Student: The target is a DUF4303 domain-containing protein from a Planctomycetaceae bacterium, possibly just one domain of it: MAYYHRVMTREDVKKRLGRLNFSARTLFALCCVTHGRSTFFTCLDADDCGWYEEQVPMIDDFWNSFPGSLNSKSIQERHAAASKLLDFKDYLEFESYQFAVGEHALIAATIDAFDCSFSAESFDNPTNAAYQIYWAIVQAEIIEKGEGTDESWLTRLEAQNAICRSEIDFQLKCLRVIENWQGPLPNYEEVEIAIESL

The starting design is an 82-residue minibinder: SDEKEIKKFKQYIRYIFDAPFSLKERKKKLADLADYVKDEAEKSDDKELFEELADILYEAVDDDDKNADEVLKEFEEVIKKH

Folding the sequences together gives this model.
């Protein structure tokens, strides 16, 4: 996804996240997934995402534990159960490509955000969660509209799509809010309010 | 139709390479896709074409340096011959 990477340059995002402590990096991933899943479900006309329903309780438990202990046994067991939903063979049987890949990407992004709680030293999990949730939105919003498979047609369609641009803009503003936050880390609602004040 | 299925295969190729998967995860997904293409060959109008497309994917499983554009280019070259 060349357009996303032109704005959310992986090296620059990793550098900015590297200046943050572990909890602030985890907050970024959680905010991106929380906002992007809402965007993803706005893009769908049908309620065919039955597998995602198993993820919603996990992400809510994640928020309820944050910024506290994220490695409790119950959370680890839910992570293991959710990871089993990423067997790619099961997605190939879906009639709708965009729902198959979109739902896979959504679950993968949720797990990447969750993995932040297990990999304190990894900077890849927050950037992967942000990227993967954006990819889910690309699948729901534009991938069936394109006729080519090369990078140039995807870049053009992403750049032309207001929902894709708005999600990237959210992620940039989210990172800016977290980078400048003073005192105890915010919850999701506080991040959204701060973004609106920018 | 075979054209609709081939478009779907190309879209899966793009996802497999562009999403933030580890090399091990990508190889497994490519193998799964190759198996799927091979199974679809039995239902297709051009079984030999689908079998050649599956072979491209199986070869990509073992090539750590392969990227999506290279695989898709090989797909197009085979499609033009048929």
């Amino acid at each position: 996804m060349a357009y996303y990477h032109r704005v959310m340059t992986r090296e620059d995002v990793k550098k900015r996240l590297g200046r943050l402590n572990f909890s602030a990096r985890t907050l970024f991933a959680l905010c991106c997934v929380t906002h992007g899943r809402s965007t993803f479900f706005t893009c769908l006309d049908a309620d065919d995402c039955g597998w995602y329903e198993e993820q919603v309780p996990m992400i809510d438990d994640f928020w309820n534990s944050f910024p506290g202990s994220l490695n409790s046994k119950s959370i680890q067991e839910r992570h293991a159960a959710a990871s089993k939903l990423l067997d790619f063979k099961d997605y190939l049987e879906f009639e709708s490509y965009q729902f198959a890949v979109g739902e896979h990407a959504l679950i993968a992004a949720t797990i990447d955000a969750f993995d932040c709680s297990f990999s304190a030293e990894s900077f890849d999990n927050p950037t992967n969660a942000a990227y993967q949730i954006y990819w889910a939105i690309v699948q729901a919003e534009i991938i069936e509209k394109g006729e080519g498979t090369d990078e140039s047609w995807l870049t053009r369609l992403e750049a032309q799509n207001a929902i894709c641009r708005s999600e990237i803009d959210f992620q940039l503003k989210c990172l800016r809010v977290i980078e400048n936050w003073q005192g105890p880390l915010p919850n999701y609602e506080e991040v959204e309010i701060a973004i609106e004040s920018l | 139709s075979d054209e609709k299925e081939i478009k779907k295969f190309k879209q899966y190729i793009r996802y497999i390479f562009d999403a933030p998967f580890s090399l091990k995860e990508r190889k497994k997904k490519l193998a799964d896709l190759a198996d799927y293409v091979k199974d679809e060959a039995e239902k297709s109008d051009d079984k030999e074409l689908f079998e050649e497309l599956a072979d491209i994917l199986y070869e990509a499983v073992d090539d750590d340096d392969k990227n999506a554009d290279e695989v898709l280019k090989e797909f197009e070259e085979v499609i033009k011959k048929h």

Where do they meet?

Tutor: All structures and binding effects here are computed predictions, with no experimental measurements behind them. The binder's first helix lies against a largely hydrophobic target surface that includes Phe88, Leu92, Tyr97, Val101, His104 and Trp135. The following loop meets target Tyr131, the second helix sits by target Phe88 and Lys89, and the fourth approaches the target loop around Thr149. We compare each mutant with the reference, the best design so far.

Student: Would Y15F disrupt binding to the target?

Tutor: Yes, predicted binding is severely disrupted. Binder Tyr15, in the first helix, nestles among target Phe88, Val101, His104, Ala105 and Trp135, hydrogen bonding to His104, Gln132 and the Ala105 backbone. Phenylalanine lacks only the hydroxyl, which suggests that group matters, though the mutant cannot be placed reliably on the target.

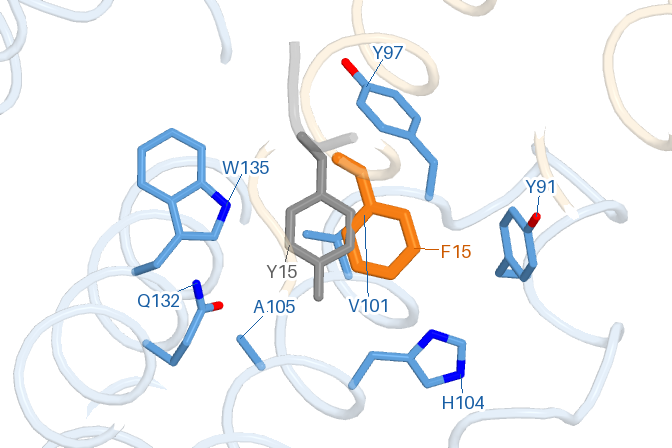
Y15F, with the old side chain gray, the new one orange, and target residues including His104, Ala105 and Gln132 blue. Here and below, any dashes link polar atoms that lie close in one sampled model; the text follows the consensus of the predictions, so the two can differ.

Student: Is the Y15L mutant a stronger or weaker binder than the reference?

Tutor: Much weaker, by prediction. No trustworthy bound arrangement emerges, but leucine has neither the ring nor the hydroxyl, so it probably sacrifices both packing and hydrogen bonds.

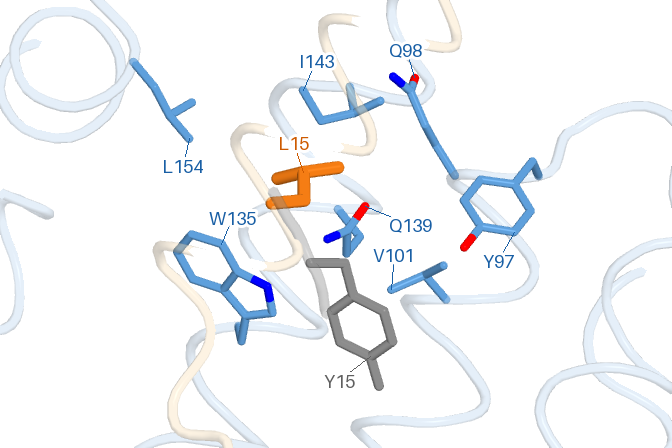
Y15L, shown with target Tyr97, Val101 and Trp135.

Student: Evaluate P20V with F21Y: better binder, worse binder, or equivalent?

Tutor: A worse binder, as modelled. In the reference's loop, Pro20 rests against target Asn128, Tyr131 and Gln132, and Phe21 against target His104. Valine frees a backbone that proline constrains, and tyrosine adds polarity. Either could hurt, but the mutant's placement is too uncertain to say.

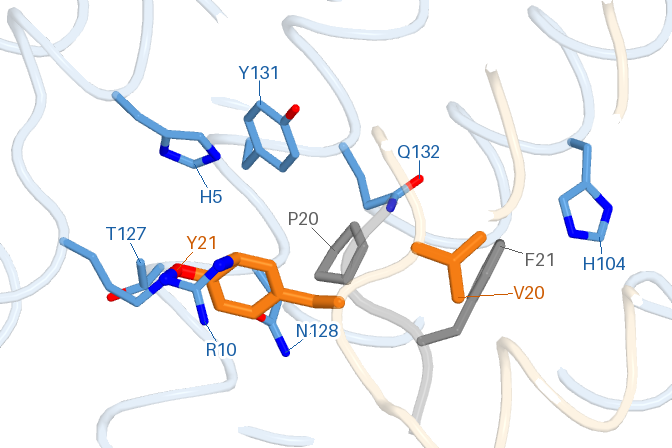
P20V and F21Y, shown with target His104, Asn128, Tyr131 and Gln132.

Student: How's binding affected by Y15L with D18N?

Tutor: Negatively, and the predicted loss is large. Binder Asp18, ending the first helix, touches target Trp135 and hydrogen bonds through its backbone to target Tyr131. The mutant's contacts are unresolved. Y15L already fares badly alone, so we learn little about asparagine.

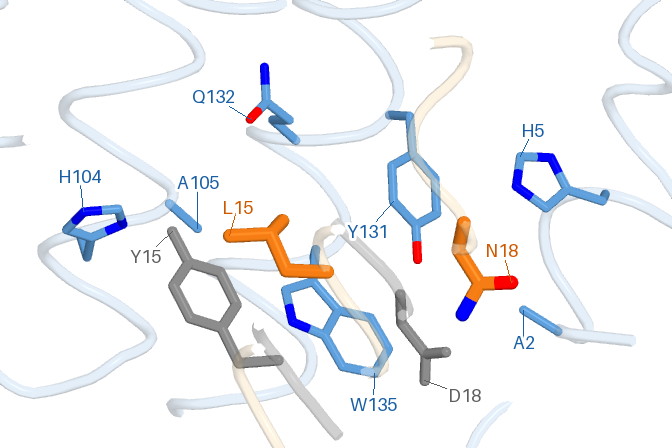
Y15L and D18N, shown with target His104, Tyr131 and Trp135.

Student: I'm deciding whether to order the mutant with E5Q and D18G. Does it bind better or worse than the reference?

Tutor: Better; predicted binding improves, and this becomes the reference. Binder position 5, in the first helix, makes no lasting target contact either way. Binder Gly18 gives up the packing against target Trp135 but keeps the backbone bond to Tyr131, which needs no side chain. Binder Arg14 shifts its hydrogen bond from the backbone of target Thr149 to that of Gly148 and gains contact with Trp153. Shedding negative charge may suit this acidic target, but neither substitution is tested alone.

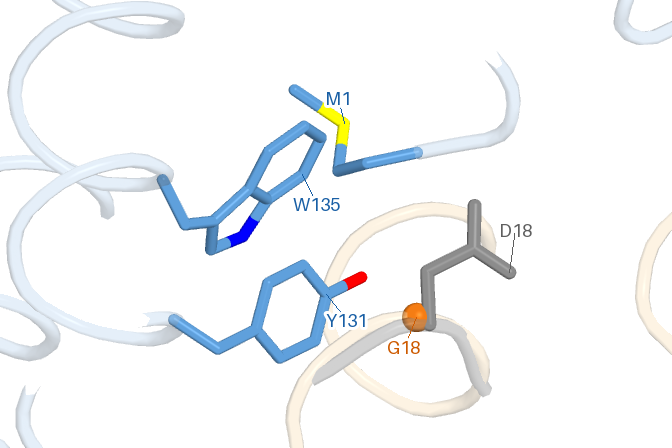
D18G, shown with target Tyr131 and Trp135.

Student: Would K7E with Y36D disrupt binding?

Tutor: Yes, binding is expected to suffer badly. Binder Tyr36, in the second helix, lies against target Leu92 and hydrogen bonds to its backbone. Binder Lys7, in the first, only grazes target Tyr97 and Glu144. Losing the ring or putting an acid near Glu144 could be responsible, though there is no dependable mutant complex to inspect.

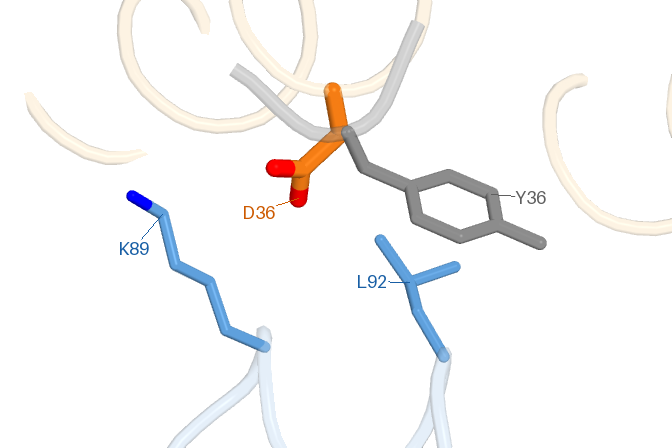
Y36D, shown with target Lys89 and Leu92.

Student: Is the mutant with Q11H and Y12L stronger or weaker than the reference?

Tutor: Stronger in the prediction, so both first-helix substitutions carry forward. Binder His11 keeps the contact with target Tyr97, trades Ile143 for Gln98, and hydrogen bonds to Gln139. Binder Leu12 keeps only target Leu92, losing tyrosine's contacts with Phe88 and Val101 and its bond to the Tyr91 backbone. Perhaps the smaller side chain lets the helix settle better, but the credit belongs to the pair.

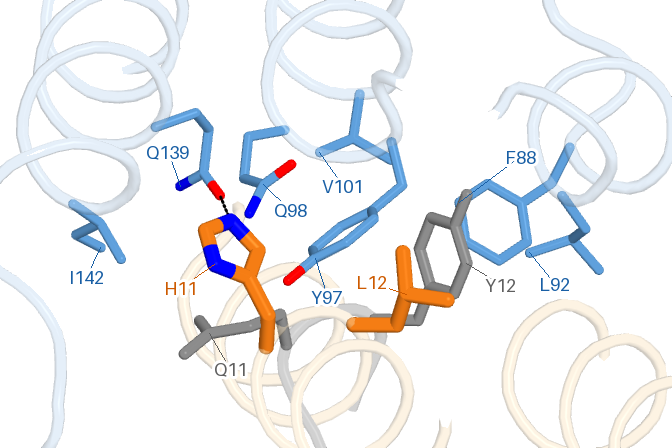
Q11H and Y12L, shown with target Leu92, Tyr97, Gln98 and Gln139.

Student: Evaluate Y15W: better, worse, or equivalent?

Tutor: A far worse binder, as computed. Tryptophan still touches target Phe88, Val101, His104 and Trp135, but loses Ala105, Gln139 and every hydrogen bond that binder Tyr15 makes. Aromatic bulk alone seems insufficient.

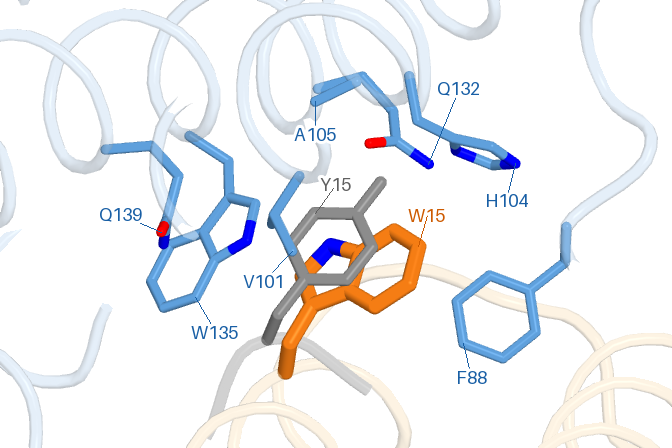
Y15W, shown with target Phe88, Val101, His104 and Trp135.

Student: How's binding affected by Y15S with E76T?

Tutor: Very negatively, the prediction says. Binder Ser15 retains just its backbone bond to target Trp135; its hydroxyl presumably cannot reach where tyrosine's does. Binder Glu76, in the fourth helix, only brushes target Thr149, and threonine makes no steady contact. That makes Y15S the likelier cause, though it isn't isolated.

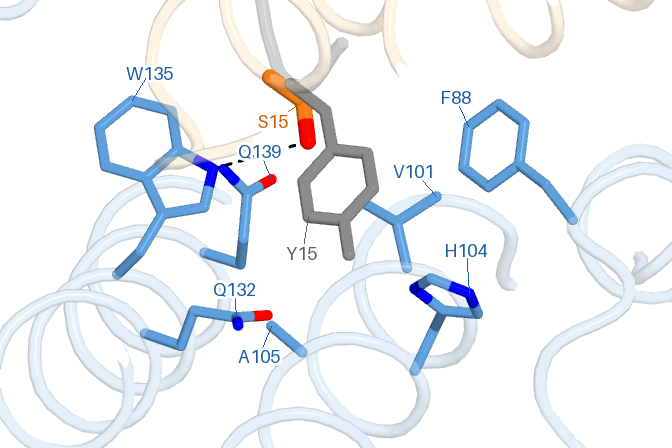
Y15S, shown with target Val101, His104, Ala105 and Trp135.

Student: Suppose I order D69A. Does it bind better or worse than the reference?

Tutor: Better; modelled binding improves, and Ala69 joins the reference. Binder Asp69, in the fourth helix, hydrogen bonds to the backbone of target Glu151 but also sits near its negative charge. Alanine merely skims target Thr149 and Asp150, while binder Arg14 gains packing against target Ile143 and Trp153. Relieving the repulsion plausibly outweighs the lost bond.

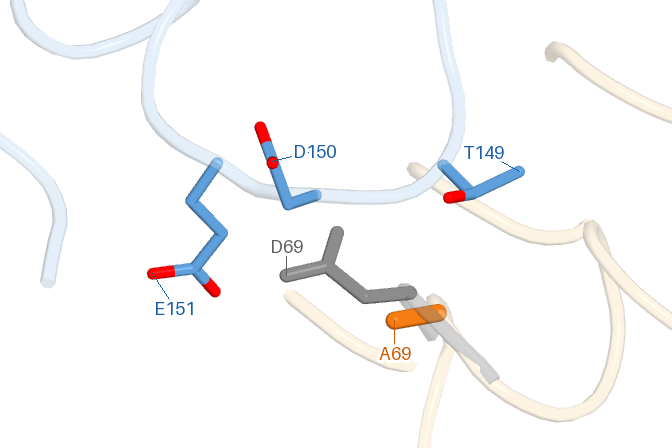
D69A, shown with target Thr149, Asp150 and Glu151.

Student: Would L12I with Y15S disrupt binding?

Tutor: Yes, predicted binding falls sharply. Binder Ile12 keeps target Leu92 and adds Phe88. Binder Ser15 touches target Val101 and bonds to Gln139, but the rest of tyrosine's network disappears, as does binder Phe21's contact with target His104. Serine is again the suspect, so isoleucine can't be judged.

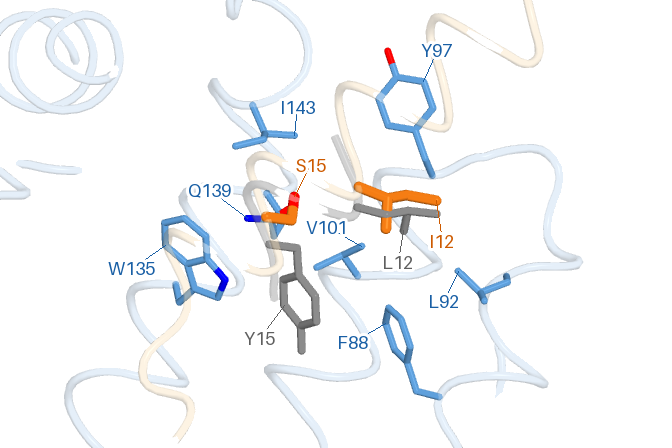
L12I and Y15S, shown with target Phe88, Leu92, Val101 and Gln139.

Student: Is D32W a stronger or weaker binder than the reference?

Tutor: Far weaker, as modelled. Binder Asp32, in the second helix, lies against target Lys89 and near the like charge of Asp87. Tryptophan removes that repulsion, keeps Lys89 and adds target Phe88, so the contacts don't explain the loss.

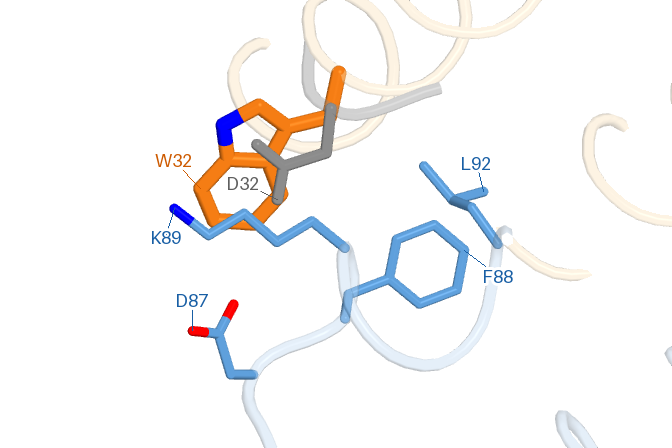
D32W, shown with target Asp87, Phe88 and Lys89.

Student: Evaluate K29M: better, worse, or equivalent?

Tutor: A better binder by prediction, and the new reference. Both side chains reach from the second helix to target Phe88, but methionine is uncharged and probably suits that ring better. Nearby, binder Ala19 gains contact with target Trp135, binder Phe21 with target Ala108, and binder Tyr15 bonds to the target's Val101 backbone.

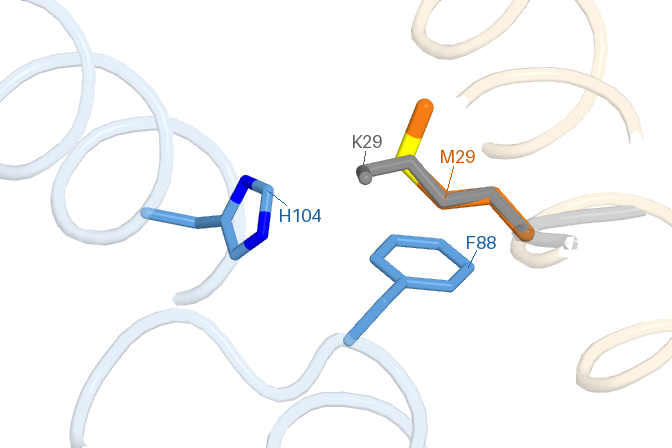
K29M, shown with target Phe88 and His104.

Student: How's binding affected by H11Q with K73L?

Tutor: Positively, in the prediction, and both enter the reference. Restored binder Gln11 gives up histidine's bond to target Gln139 but bonds to the backbones of Ile143, Glu144 and Gly146. Binder Lys7 also bonds to that Glu144 backbone. Binder position 73, in the fourth helix, hardly meets target Thr149 either way. A flexible amide pairing with an exposed loop is a plausible explanation, though Leu73 may contribute.

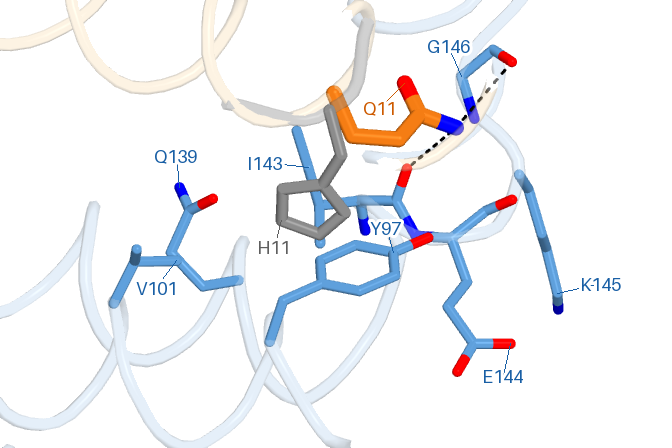
H11Q, shown with target Tyr97, Ile143, Glu144 and Gly146.

Student: I'm considering ordering Y36I. Does it bind better or worse than the reference?

Tutor: Worse; expected binding drops. Isoleucine scarcely reaches target Leu92 and loses tyrosine's bond to its backbone. A new contact between binder Leu12 and target Tyr97 apparently doesn't compensate.

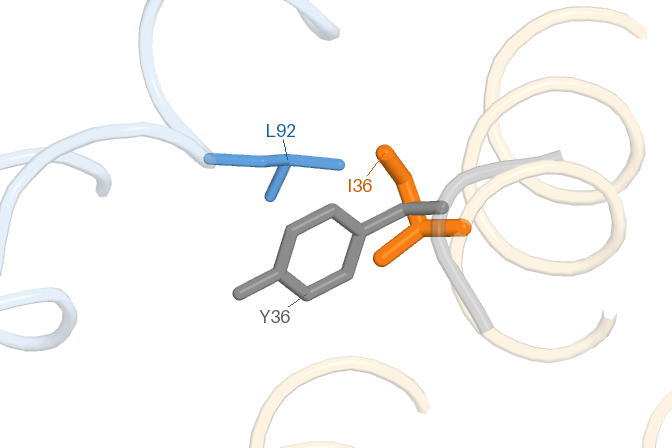
Y36I, shown with target Leu92.

Student: Would L12Y with L73K disrupt binding?

Tutor: Yes, computed binding is heavily disrupted. Binder Tyr12 adds target Phe88, Tyr97 and Val101 to its Leu92 contact, and binder Lys73 settles against target Thr149. However, binder Gln11 loses its packing against target Ile143 and its bonds to the Ile143 and Gly146 backbones. The bigger ring may shift the helix away from that loop, but the two substitutions can't be separated.

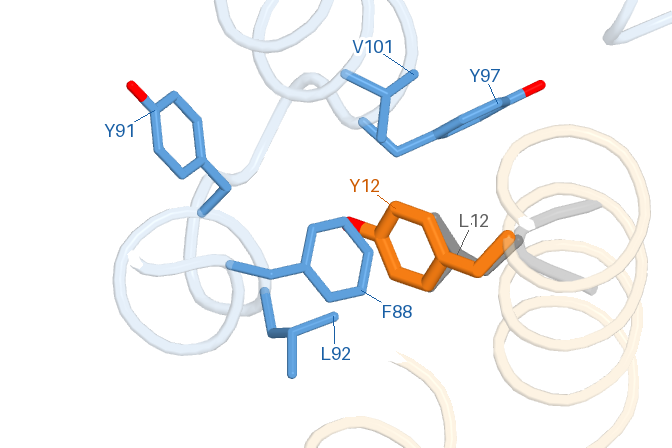
L12Y, shown with target Phe88, Leu92, Tyr97 and Val101.

Student: Which design comes out best overall?

Tutor: The one carrying E5Q, Y12L, D18G, K29M, D69A and K73L. It has a confidently modelled interface and is predicted to bind far better than the start: SDEKQIKKFKQLIRYIFGAPFSLKERKKMLADLADYVKDEAEKSDDKELFEELADILYEAVDDDDKNAAEVLLEFEEVIKKH

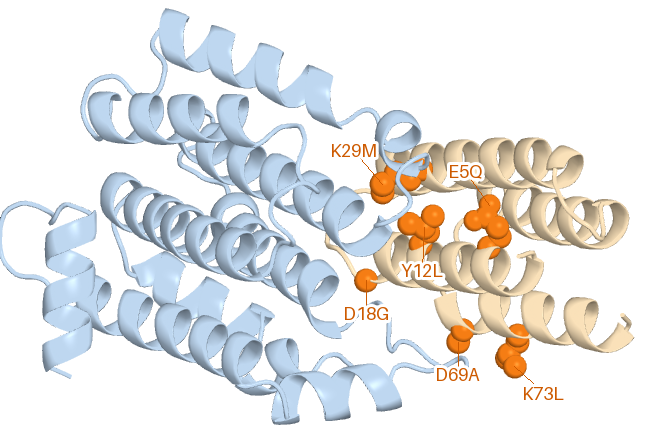
The final complex, with the target pale blue, the binder pale orange, and side chains that differ from the start as orange spheres.

Student: So what does this target want from a binder?

Tutor: Above all, the predictions favor tyrosine at binder position 15, combining a ring against target Phe88, Val101 and Trp135 with hydrogen bonds to His104 and the nearby backbone. They also favor methionine at 29 against target Phe88, tyrosine at 36 reaching target Leu92, and small, neutral alanine at 69 near the target's acidic Asp150 and Glu151.

With less certainty, since the evidence comes from paired substitutions, they favor binder Gln11 bonding to the target loop, a modest hydrophobic Leu12 beside it, Gly18 bonding through its backbone, and an intact Pro20 and Phe21.

They argue against replacing binder Tyr15, even conservatively, shortening Tyr36, putting tryptophan at 32, or keeping an acid beside target Glu151. Extra packing alone is a poor guide here, especially when neighboring hydrogen bonds are lost along the way.